# Redesigning a three-helix patch on a bacterial nucleotide-binding protein, one mutation at a time

The surface at stake is a patch of the target made mostly from one helix, the loop leading into it, and a second helix alongside. It mixes greasy and aromatic side chains with both positive and negative charges, so a binder has to satisfy several kinds of chemistry at once. The target is a CobQ/CobB/MinD/ParA nucleotide binding domain-containing protein from Bacteria, and the binder is a 64-residue helical minibinder. Everything below, structures and binding outcomes alike, was computed; nothing was measured at the bench.

Target sequence: MGYVIAIAGKGGTGKTTIAALILKVIKDKKLGSLLAVDADPNSNLGEALGQEAKETVGSIINEVAAHPDQIPAGMSKDRFIEYRLQTAIREGDGFDLLTMGRPEGPGCYCYVNNVLRNIVAKLIKEYDYVVIDNEAGLEHFSRRTTGCADTLVVISDYTKVGLRSAKRIKELVDELGVKVKNKLLIINRSSVFIDRQAVKNTGLNYIGEIPEDKSINKINQNGGSLLSLTDKATSLKMLRKIGDVIWQKN

Starting binder sequence: MSRWLRYHLRLLSAGPEDFSRAVRQAYERWRRSGDPGSREARRSFDAELLAVFAQYPETAERLL

This is the structural model for those sequences.
Amino acid sequence: MGYVIAIAGKGGTGKTTIAALILKVIKDKKLGSLLAVDADPNSNLGEALGQEAKETVGSIINEVAAHPDQIPAGMSKDRFIEYRLQTAIREGDGFDLLTMGRPEGPGCYCYVNNVLRNIVAKLIKEYDYVVIDNEAGLEHFSRRTTGCADTLVVISDYTKVGLRSAKRIKELVDELGVKVKNKLLIINRSSVFIDRQAVKNTGLNYIGEIPEDKSINKINQNGGSLLSLTDKATSLKMLRKIGDVIWQKN
Amino acid sequence: MSRWLRYHLRLLSAGPEDFSRAVRQAYERWRRSGDPGSREARRSFDAELLAVFAQYPETAERLL
Repeated sequence: MGYVIAIAGKGGTGKTTIAALILKVIKDKKLGSLLAVDADPNSNLGEALGQEAKETVGSIINEVAAHPDQIPAGMSKDRFIEYRLQTAIREGDGFDLLTMGRPEGPGCYCYVNNVLRNIVAKLIKEYDYVVIDNEAGLEHFSRRTTGCADTLVVISDYTKVGLRSAKRIKELVDELGVKVKNKLLIINRSSVFIDRQAVKNTGLNYIGEIPEDKSINKINQNGGSLLSLTDKATSLKMLRKIGDVIWQKN
Repeated sequence: MSRWLRYHLRLLSAGPEDFSRAVRQAYERWRRSGDPGSREARRSFDAELLAVFAQYPETAERLL
């Protein structure tokens, strides 16, 4: 059974960057087989990891719905979708990537939700670690498509508005009734001043902050993979220092 | 070994002999292709596997 790390945060907090850094640390520590799940259609986890996702879960489901004649005679729709998903996973260096995407066209993904949940759960079990980059509304988490999480990491900036959004994410997870062992907060792009009361008010376990890092900006400008960061990167040094609670299974 | 390959290799020993033979024949054609690591070779293999699944639908339903 894989250890599931769910990353969440408001847009603009650097959530996807932190997800990529977490993946890099897990990969570098050789903790086991690793799956990255891009579950935020407004982000680009695959690009941050130097991968190009041509097929998504959503695009496969839409293609099957639009072209049912592609299903071999005698094969169930569920098995055909499962085979397509199994063969669409992108293989990176030391990790695999699953991209959820969004369904094309109205309403087509809701009636397959239970089937999709079972298929994705099987895929997740193949890995020692799974890192899921969620959109702020936790759409796939709330539908249980990607399953439960062992650890939730909420990413916020230092602002009061950002921390209120982090609190709302925590409240949404609590309302869903999903059992999560660790509900953590990381403040990204730290400043001189952090409002400690606003941090407490989130109800999340604050584990530290990640500084602005020029080496990340250089990689993003060149379109490269954040996995190419060296141990000199200040963001990576800090994540290694504060992050053991994220990936330790005990 | 790639995850894609590992997924398919489990099918070589998991089903009845005729199913396993058909999967093995597709695997041998893929392995002997000019560029088995290419996307085109993998897509061709995946299409062959779907044809095998269509001929053995009960086995495919059980094993997938």

On the target, the first helix contributes Arg79, Phe80, Tyr83, Gln86 and Thr87, the loop before it runs from Pro72 to Ser76, and the second helix offers Glu126. Glu91 sits in a loop nearby. The binder covers them with its helix 1 (Arg3, Trp4, Tyr7, His8), helix 3 (Arg42, Asp46, Leu50, Phe53) and helix 4 (Pro57, Glu61). Each candidate below is compared with the baseline, meaning the best design so far.

## 1. Leu50→Glu

Leu50 lies on the binder's helix 3, where it packed against the target's Phe80 and Tyr83. The mutation swaps a greasy side chain for a negatively charged one. It was strongly disfavored by the calculation, and the baseline stayed as it was. The model could not place this candidate reliably on the target, so there are no new contacts to read. The likely reason is that a charge is poorly suited to a spot lined by aromatic rings.

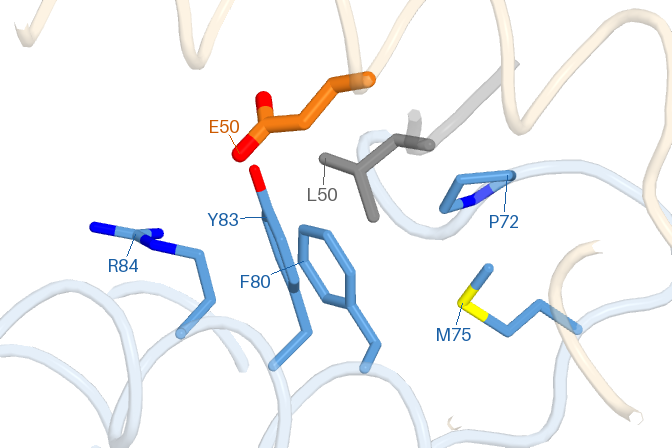
Close-up of Leu50→Glu with the old side chain in gray, the new one in orange, and target residues Pro72, Met75, Phe80, Tyr83 and Arg84 in blue. These views use one predicted model apiece and draw its polar contacts as dashes; the discussion ignores those that don't recur across predictions.

## 2. Arg3→His

Arg3, near the start of helix 1, was busy: its side chain hydrogen-bonded to Gln86, both side chain and backbone, packed on Ile89 and formed a salt bridge with Glu126, while its own backbone hydrogen-bonded to Glu91. With histidine there, predicted affinity rose, and this candidate became the new baseline. His3 kept the Gln86 and Glu91 hydrogen bonds and the Ile89 packing, and added a hydrogen bond to Tyr127, but the salt bridge was gone. Perhaps a flat aromatic ring that can also hydrogen-bond suits this mixed pocket better than a long charged chain.

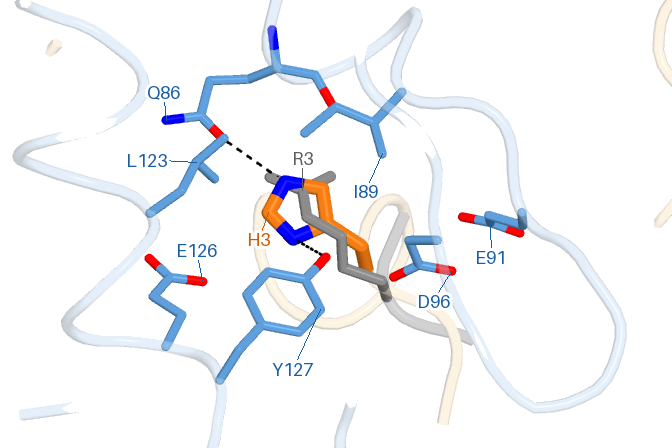
Close-up of Arg3→His with target residues Gln86, Ile89, Glu91, Asp96, Leu123, Glu126 and Tyr127.

## 3. Tyr7→Gln

Tyr7 sits one turn further along helix 1 and packed on the target's Tyr83 and Gln86. Glutamine is polar and has no ring. The predicted effect was strongly negative, so the baseline was kept. Once more the model gave no dependable placement, leaving no contacts to compare. Losing a large aromatic surface next to Tyr83 is the probable cause.

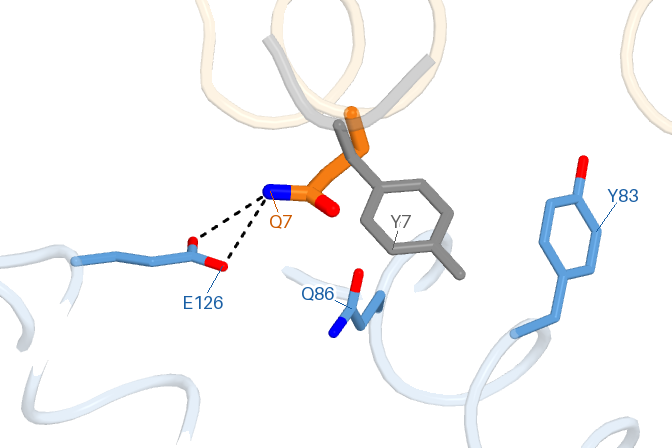
Close-up of Tyr7→Gln with target residues Tyr83, Gln86 and Glu126.

## 4. His3→Asn

This candidate returned to position 3, where His3 now hydrogen-bonded to Gln86 and Tyr127 and packed on Gln86 and Ile89. Asparagine is smaller, still polar, but not aromatic. Predicted affinity fell sharply, and His3 stayed in the baseline. Asn3 kept a hydrogen bond to Gln86 and touched Tyr127, but lost Ile89 and the backbone hydrogen bond to Glu91. Its neighbor Trp4 also let go of Thr87 and Glu91, while Ser2 picked up Glu91. It seems that hydrogen-bonding ability without the ring is not enough here.

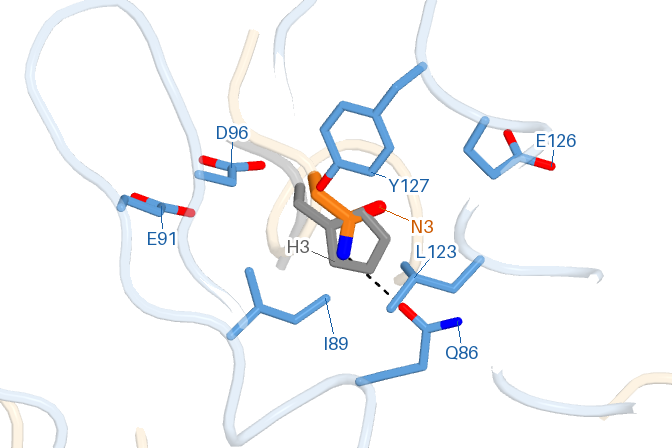
Close-up of His3→Asn with target residues Gln86, Ile89, Glu91, Asp96, Leu123, Glu126 and Tyr127.

## 5. Leu50→Ala

In the current baseline, Leu50 packed on Pro72, Phe80 and Tyr83. Alanine keeps the greasy character but removes most of the bulk. The mutation was predicted to be strongly deleterious and was not carried forward. Ala50 made only a faint contact with Pro72, and His8 lost its packing on Tyr83. Glu61 gained a salt bridge with Arg79, which evidently did not compensate. The simplest inference is that this site needs size as well as greasiness.

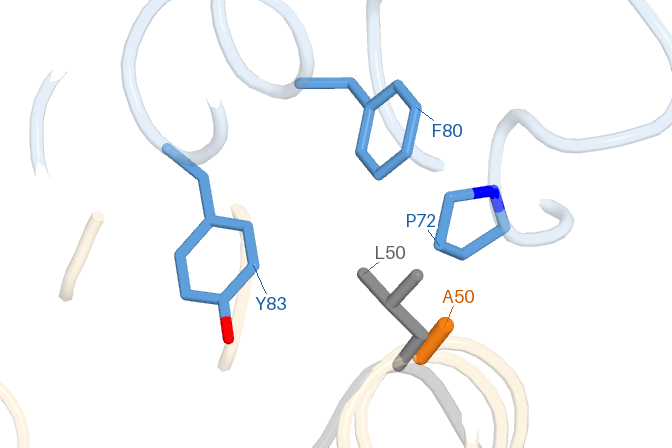
Close-up of Leu50→Ala with target residues Pro72, Phe80 and Tyr83.

## 6. Arg42→Lys

Arg42, on helix 3, formed a salt bridge with the target's Glu91. Lysine carries the same positive charge on a different end group. The calculation disfavored the change, and Arg42 remained. Lys42 held no lasting contact with the target, and packing by His8 on Tyr83 and by Phe53 on Pro72 disappeared as well. A positive charge alone apparently did not secure the partnership with Glu91.

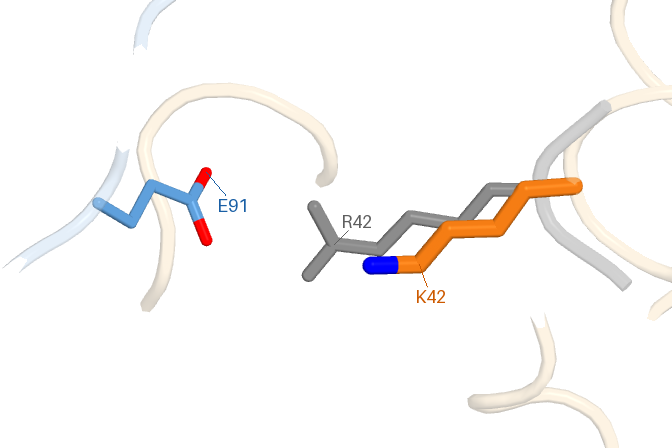
Close-up of Arg42→Lys with target residue Glu91.

## 7. Leu50→Ile

Position 50 again, with Leu50 still packed on Pro72, Phe80 and Tyr83. Isoleucine has the same number of atoms and the same greasy nature, but branches closer to the backbone. Predicted affinity increased, and Ile50 joined His3 in a new baseline. Ile50 touched the same three target residues as leucine had. Elsewhere, some contacts were actually lost, including Asp46's hydrogen bond to Tyr83, so the contacts do not explain the gain.

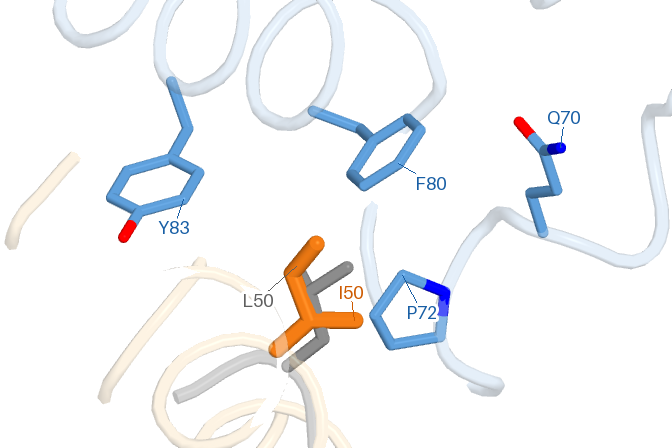
Close-up of Leu50→Ile with target residues Gln70, Pro72, Phe80 and Tyr83.

## 8. His3→Arg

This mutation put the original arginine back at position 3, now alongside Ile50. His3 was hydrogen-bonded to Gln86 and Tyr127 and packed on Gln86 and Ile89. The predicted effect was negative, and histidine was retained. Arg3 recovered its salt bridge with Glu126 and several contacts around Gln86, Ile89 and Glu91, while Pro57 lost Gly74 and Leu64 lost Met75 at the other end of the interface. A longer list of local contacts did not mean a better prediction, and the list does not say why.

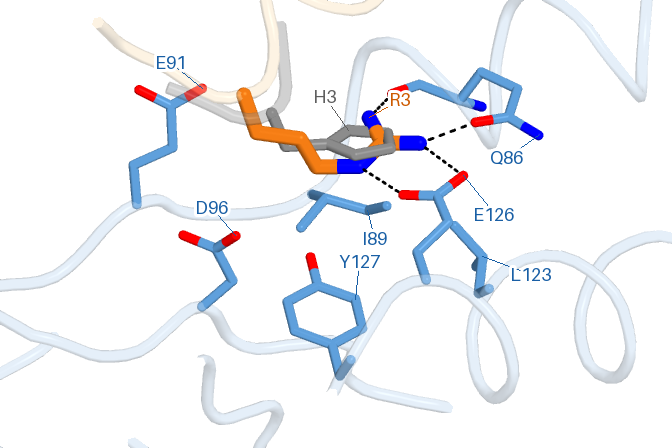
Close-up of His3→Arg with target residues Gln86, Ile89, Glu91, Asp96, Leu123, Glu126 and Tyr127.

## 9. His8→Arg

His8, on helix 1, both hydrogen-bonded to and packed on the target's Tyr83. Arginine is longer and positively charged. By calculation this candidate was far less favorable than the baseline, which stood unchanged. Arg8 kept the hydrogen bond but not the packing, and Trp4 lost both Thr87 and Glu91. A plausible reading is that the aromatic ring of histidine matters against Tyr83, beyond the hydrogen bond.

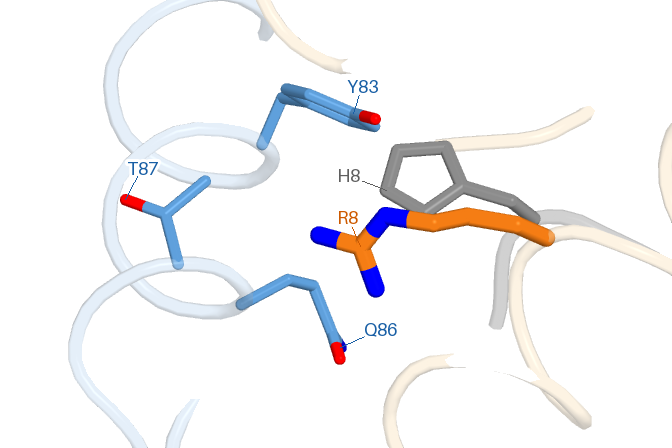
Close-up of His8→Arg with target residues Tyr83, Gln86 and Thr87.

## 10. Asp46→Glu

Asp46, on helix 3, packed on Thr87 in the current baseline. Glutamate keeps the negative charge and is slightly longer. The mutation was predicted to be beneficial, and Glu46 was carried forward with His3 and Ile50. Glu46 packed on both Tyr83 and Thr87, and Leu49 also came to rest on Tyr83, though Glu61 and Leu64 each gave up a contact. The extra length probably helps it cover more of the target's helix.

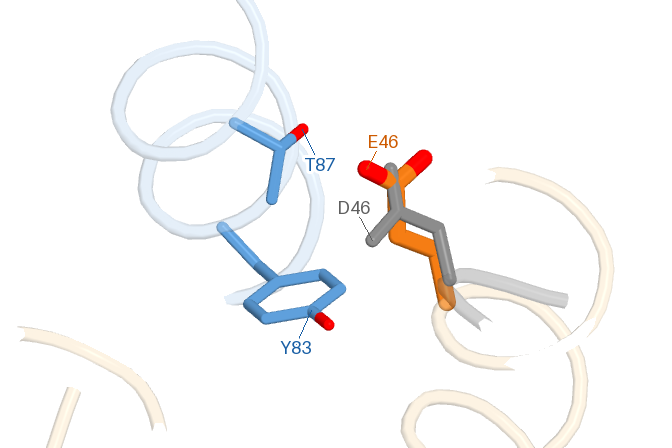
Close-up of Asp46→Glu with target residues Tyr83 and Thr87.

## 11. Glu46→Met

Glu46 packed on Tyr83 and Thr87. Methionine is of similar length but uncharged and greasy. Predicted affinity dropped a long way, so Glu46 stayed. Met46 still packed on both residues and added Arg84, yet His3 lost its hydrogen bond to Tyr127 and Arg10 its salt bridge with Glu126. Since local packing survived, the missing negative charge is a reasonable suspect, though not a proven one.

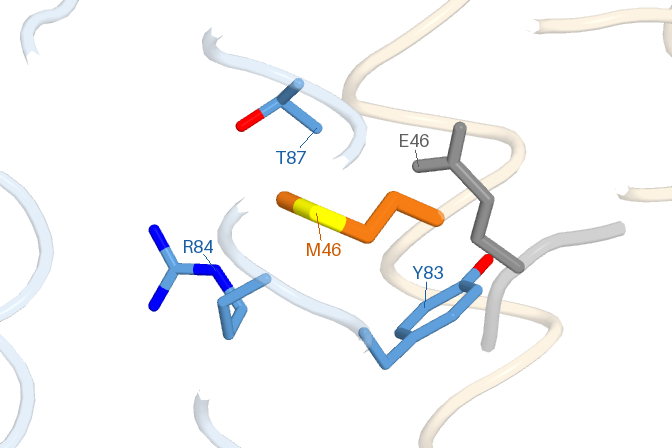
Close-up of Glu46→Met with target residues Tyr83, Arg84 and Thr87.

## 12. Phe53→Leu

Phe53, further along helix 3, packed on the target's Met75 and Tyr83. Leucine is greasy too, but smaller and without a ring. The change was disfavored by the calculation, leaving the baseline in place. Leu53 still reached Met75 but no longer Tyr83, which suggests that the larger aromatic side chain is needed to span both.

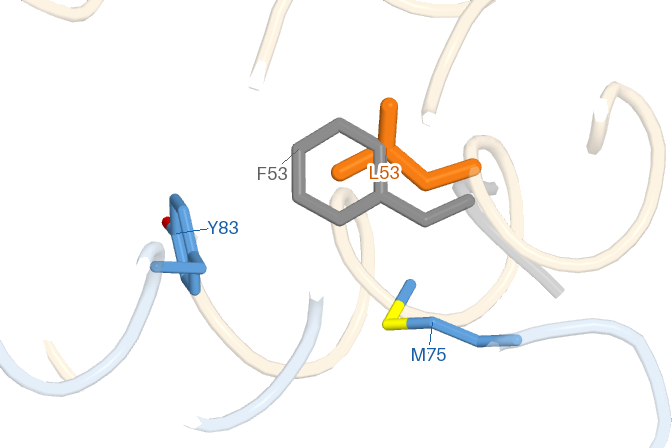
Close-up of Phe53→Leu with target residues Met75 and Tyr83.

## 13. Glu61→Lys

Glu61, on helix 4, hydrogen-bonded to Ser76 and formed a salt bridge with Arg79, on which it also packed. Lysine reverses the charge. The outcome was a predicted loss of affinity, and Glu61 was kept. Lys61 had little more than a glancing contact with Arg79, as might be expected when two positive charges face each other.

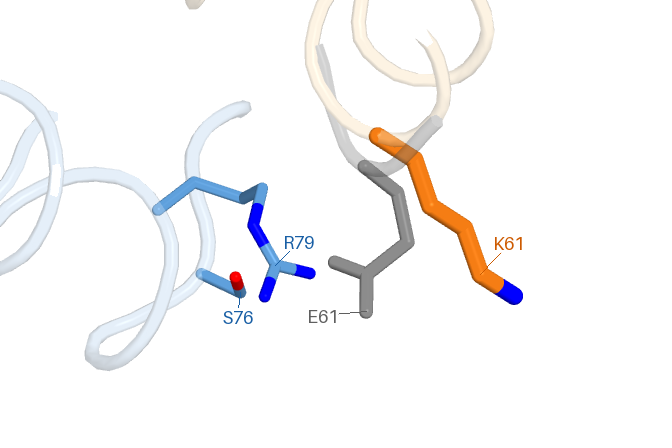
Close-up of Glu61→Lys with target residues Ser76 and Arg79.

## 14. Arg10→Leu

Arg10, on helix 1, made a salt bridge with the target's Glu126. Leucine cannot carry a charge. The mutation was predicted to be deleterious, and the baseline did not move. Leu10 settled against nothing on the target, and a new hydrogen bond from Glu61 to the backbone of Ser76 did not make up for it. Loss of the charge pairing is the likely reason.

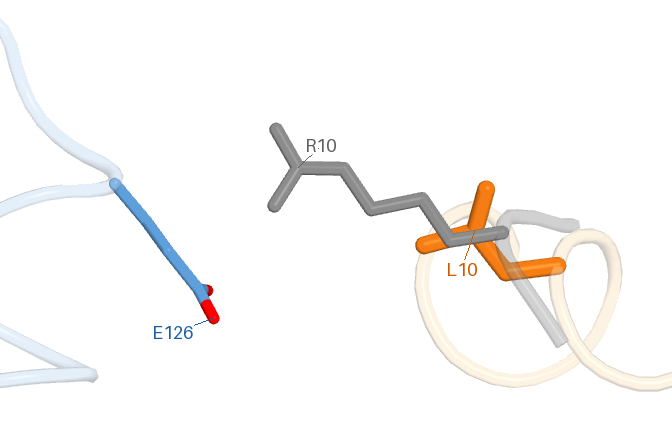
Close-up of Arg10→Leu with target residue Glu126.

## 15. Arg42→Leu

Arg42 still held its salt bridge with Glu91 when leucine was tried in its place. The predicted effect was strongly negative, and arginine remained. Leu42 found no stable partner, Trp4 lost its backbone hydrogen bond to Glu91, and Arg10 lost its salt bridge with Glu126. A greasy side chain probably has little to offer beside an acidic residue.

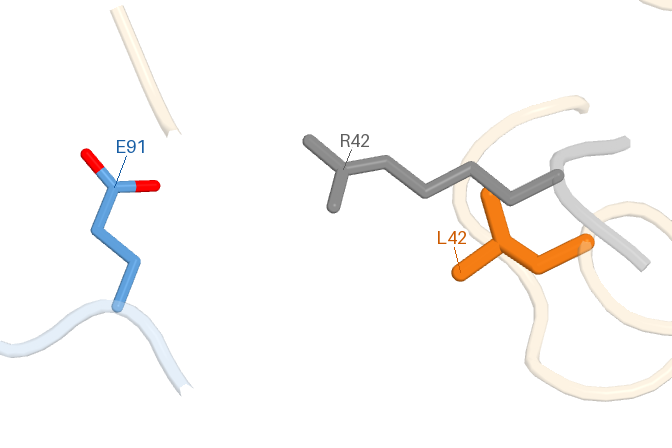
Close-up of Arg42→Leu with target residue Glu91.

## 16. Glu46→Ser

Here Glu46, packed on Tyr83 and Thr87, gave way to serine, which is short, polar and uncharged. The candidate was heavily disfavored by the calculation, and Glu46 was retained. Ser46 kept Tyr83 but not Thr87, and Leu49 lost Tyr83. Serine lacks both the length and the charge of glutamate, and either could account for the drop.

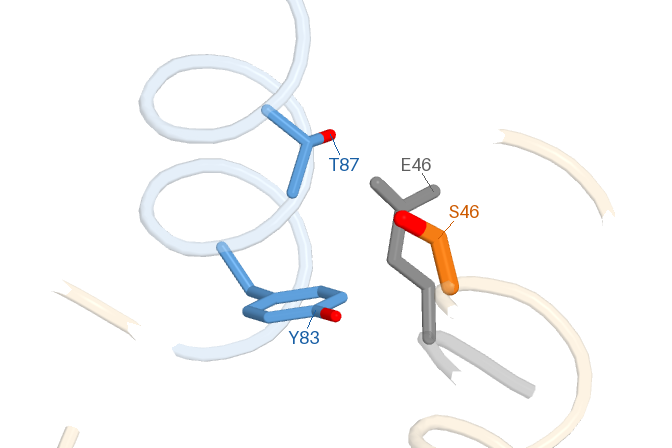
Close-up of Glu46→Ser with target residues Tyr83 and Thr87.

## The final design

The best design overall carries Arg3→His, Leu50→Ile and Asp46→Glu, and its predicted affinity is far higher than that of the starting binder.

Final binder sequence: MSHWLRYHLRLLSAGPEDFSRAVRQAYERWRRSGDPGSREARRSFEAELIAVFAQYPETAERLL

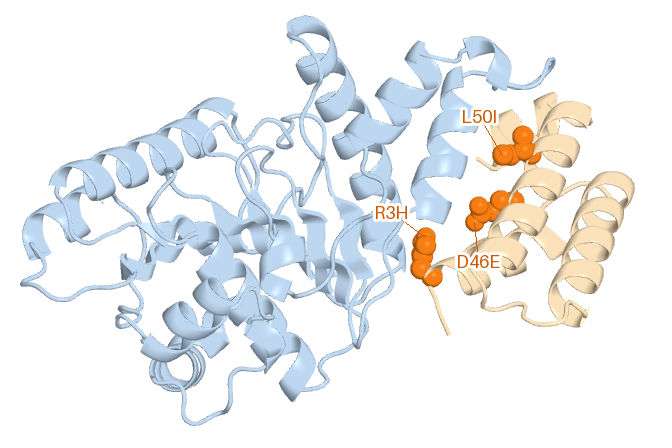
The whole final complex, with the target in pale blue, the binder in pale orange, and the side chains that differ from the start as orange spheres.

## What this target wants from a binder

The predictions favor an aromatic cluster around the target's Tyr83: tyrosine at binder position 7, histidine at 8 and phenylalanine at 53. Between Pro72, Phe80 and Tyr83, position 50 calls for a bulky greasy residue, with isoleucine ahead of leucine; alanine and glutamate both fared very badly. Position 3 favors histidine over arginine, and both over asparagine, so a hydrogen bond to Gln86 is not sufficient by itself.

Charges are best matched to their partners. The predictions favor arginine at 42 facing Glu91, with lysine no adequate substitute, arginine at 10 facing Glu126, and glutamate at 61 facing Arg79. At position 46, glutamate was preferred to aspartate, methionine and serine, which hints that length and negative charge both count, although the contacts do not settle it.

What to avoid, on these predictions, is a charge in the greasy pocket at 50, a positive charge opposite Arg79, and trading aromatic rings near Tyr83 for smaller or purely polar side chains. Counting contacts is also a weak guide: arginine at position 3 made plenty and was still predicted to be worse.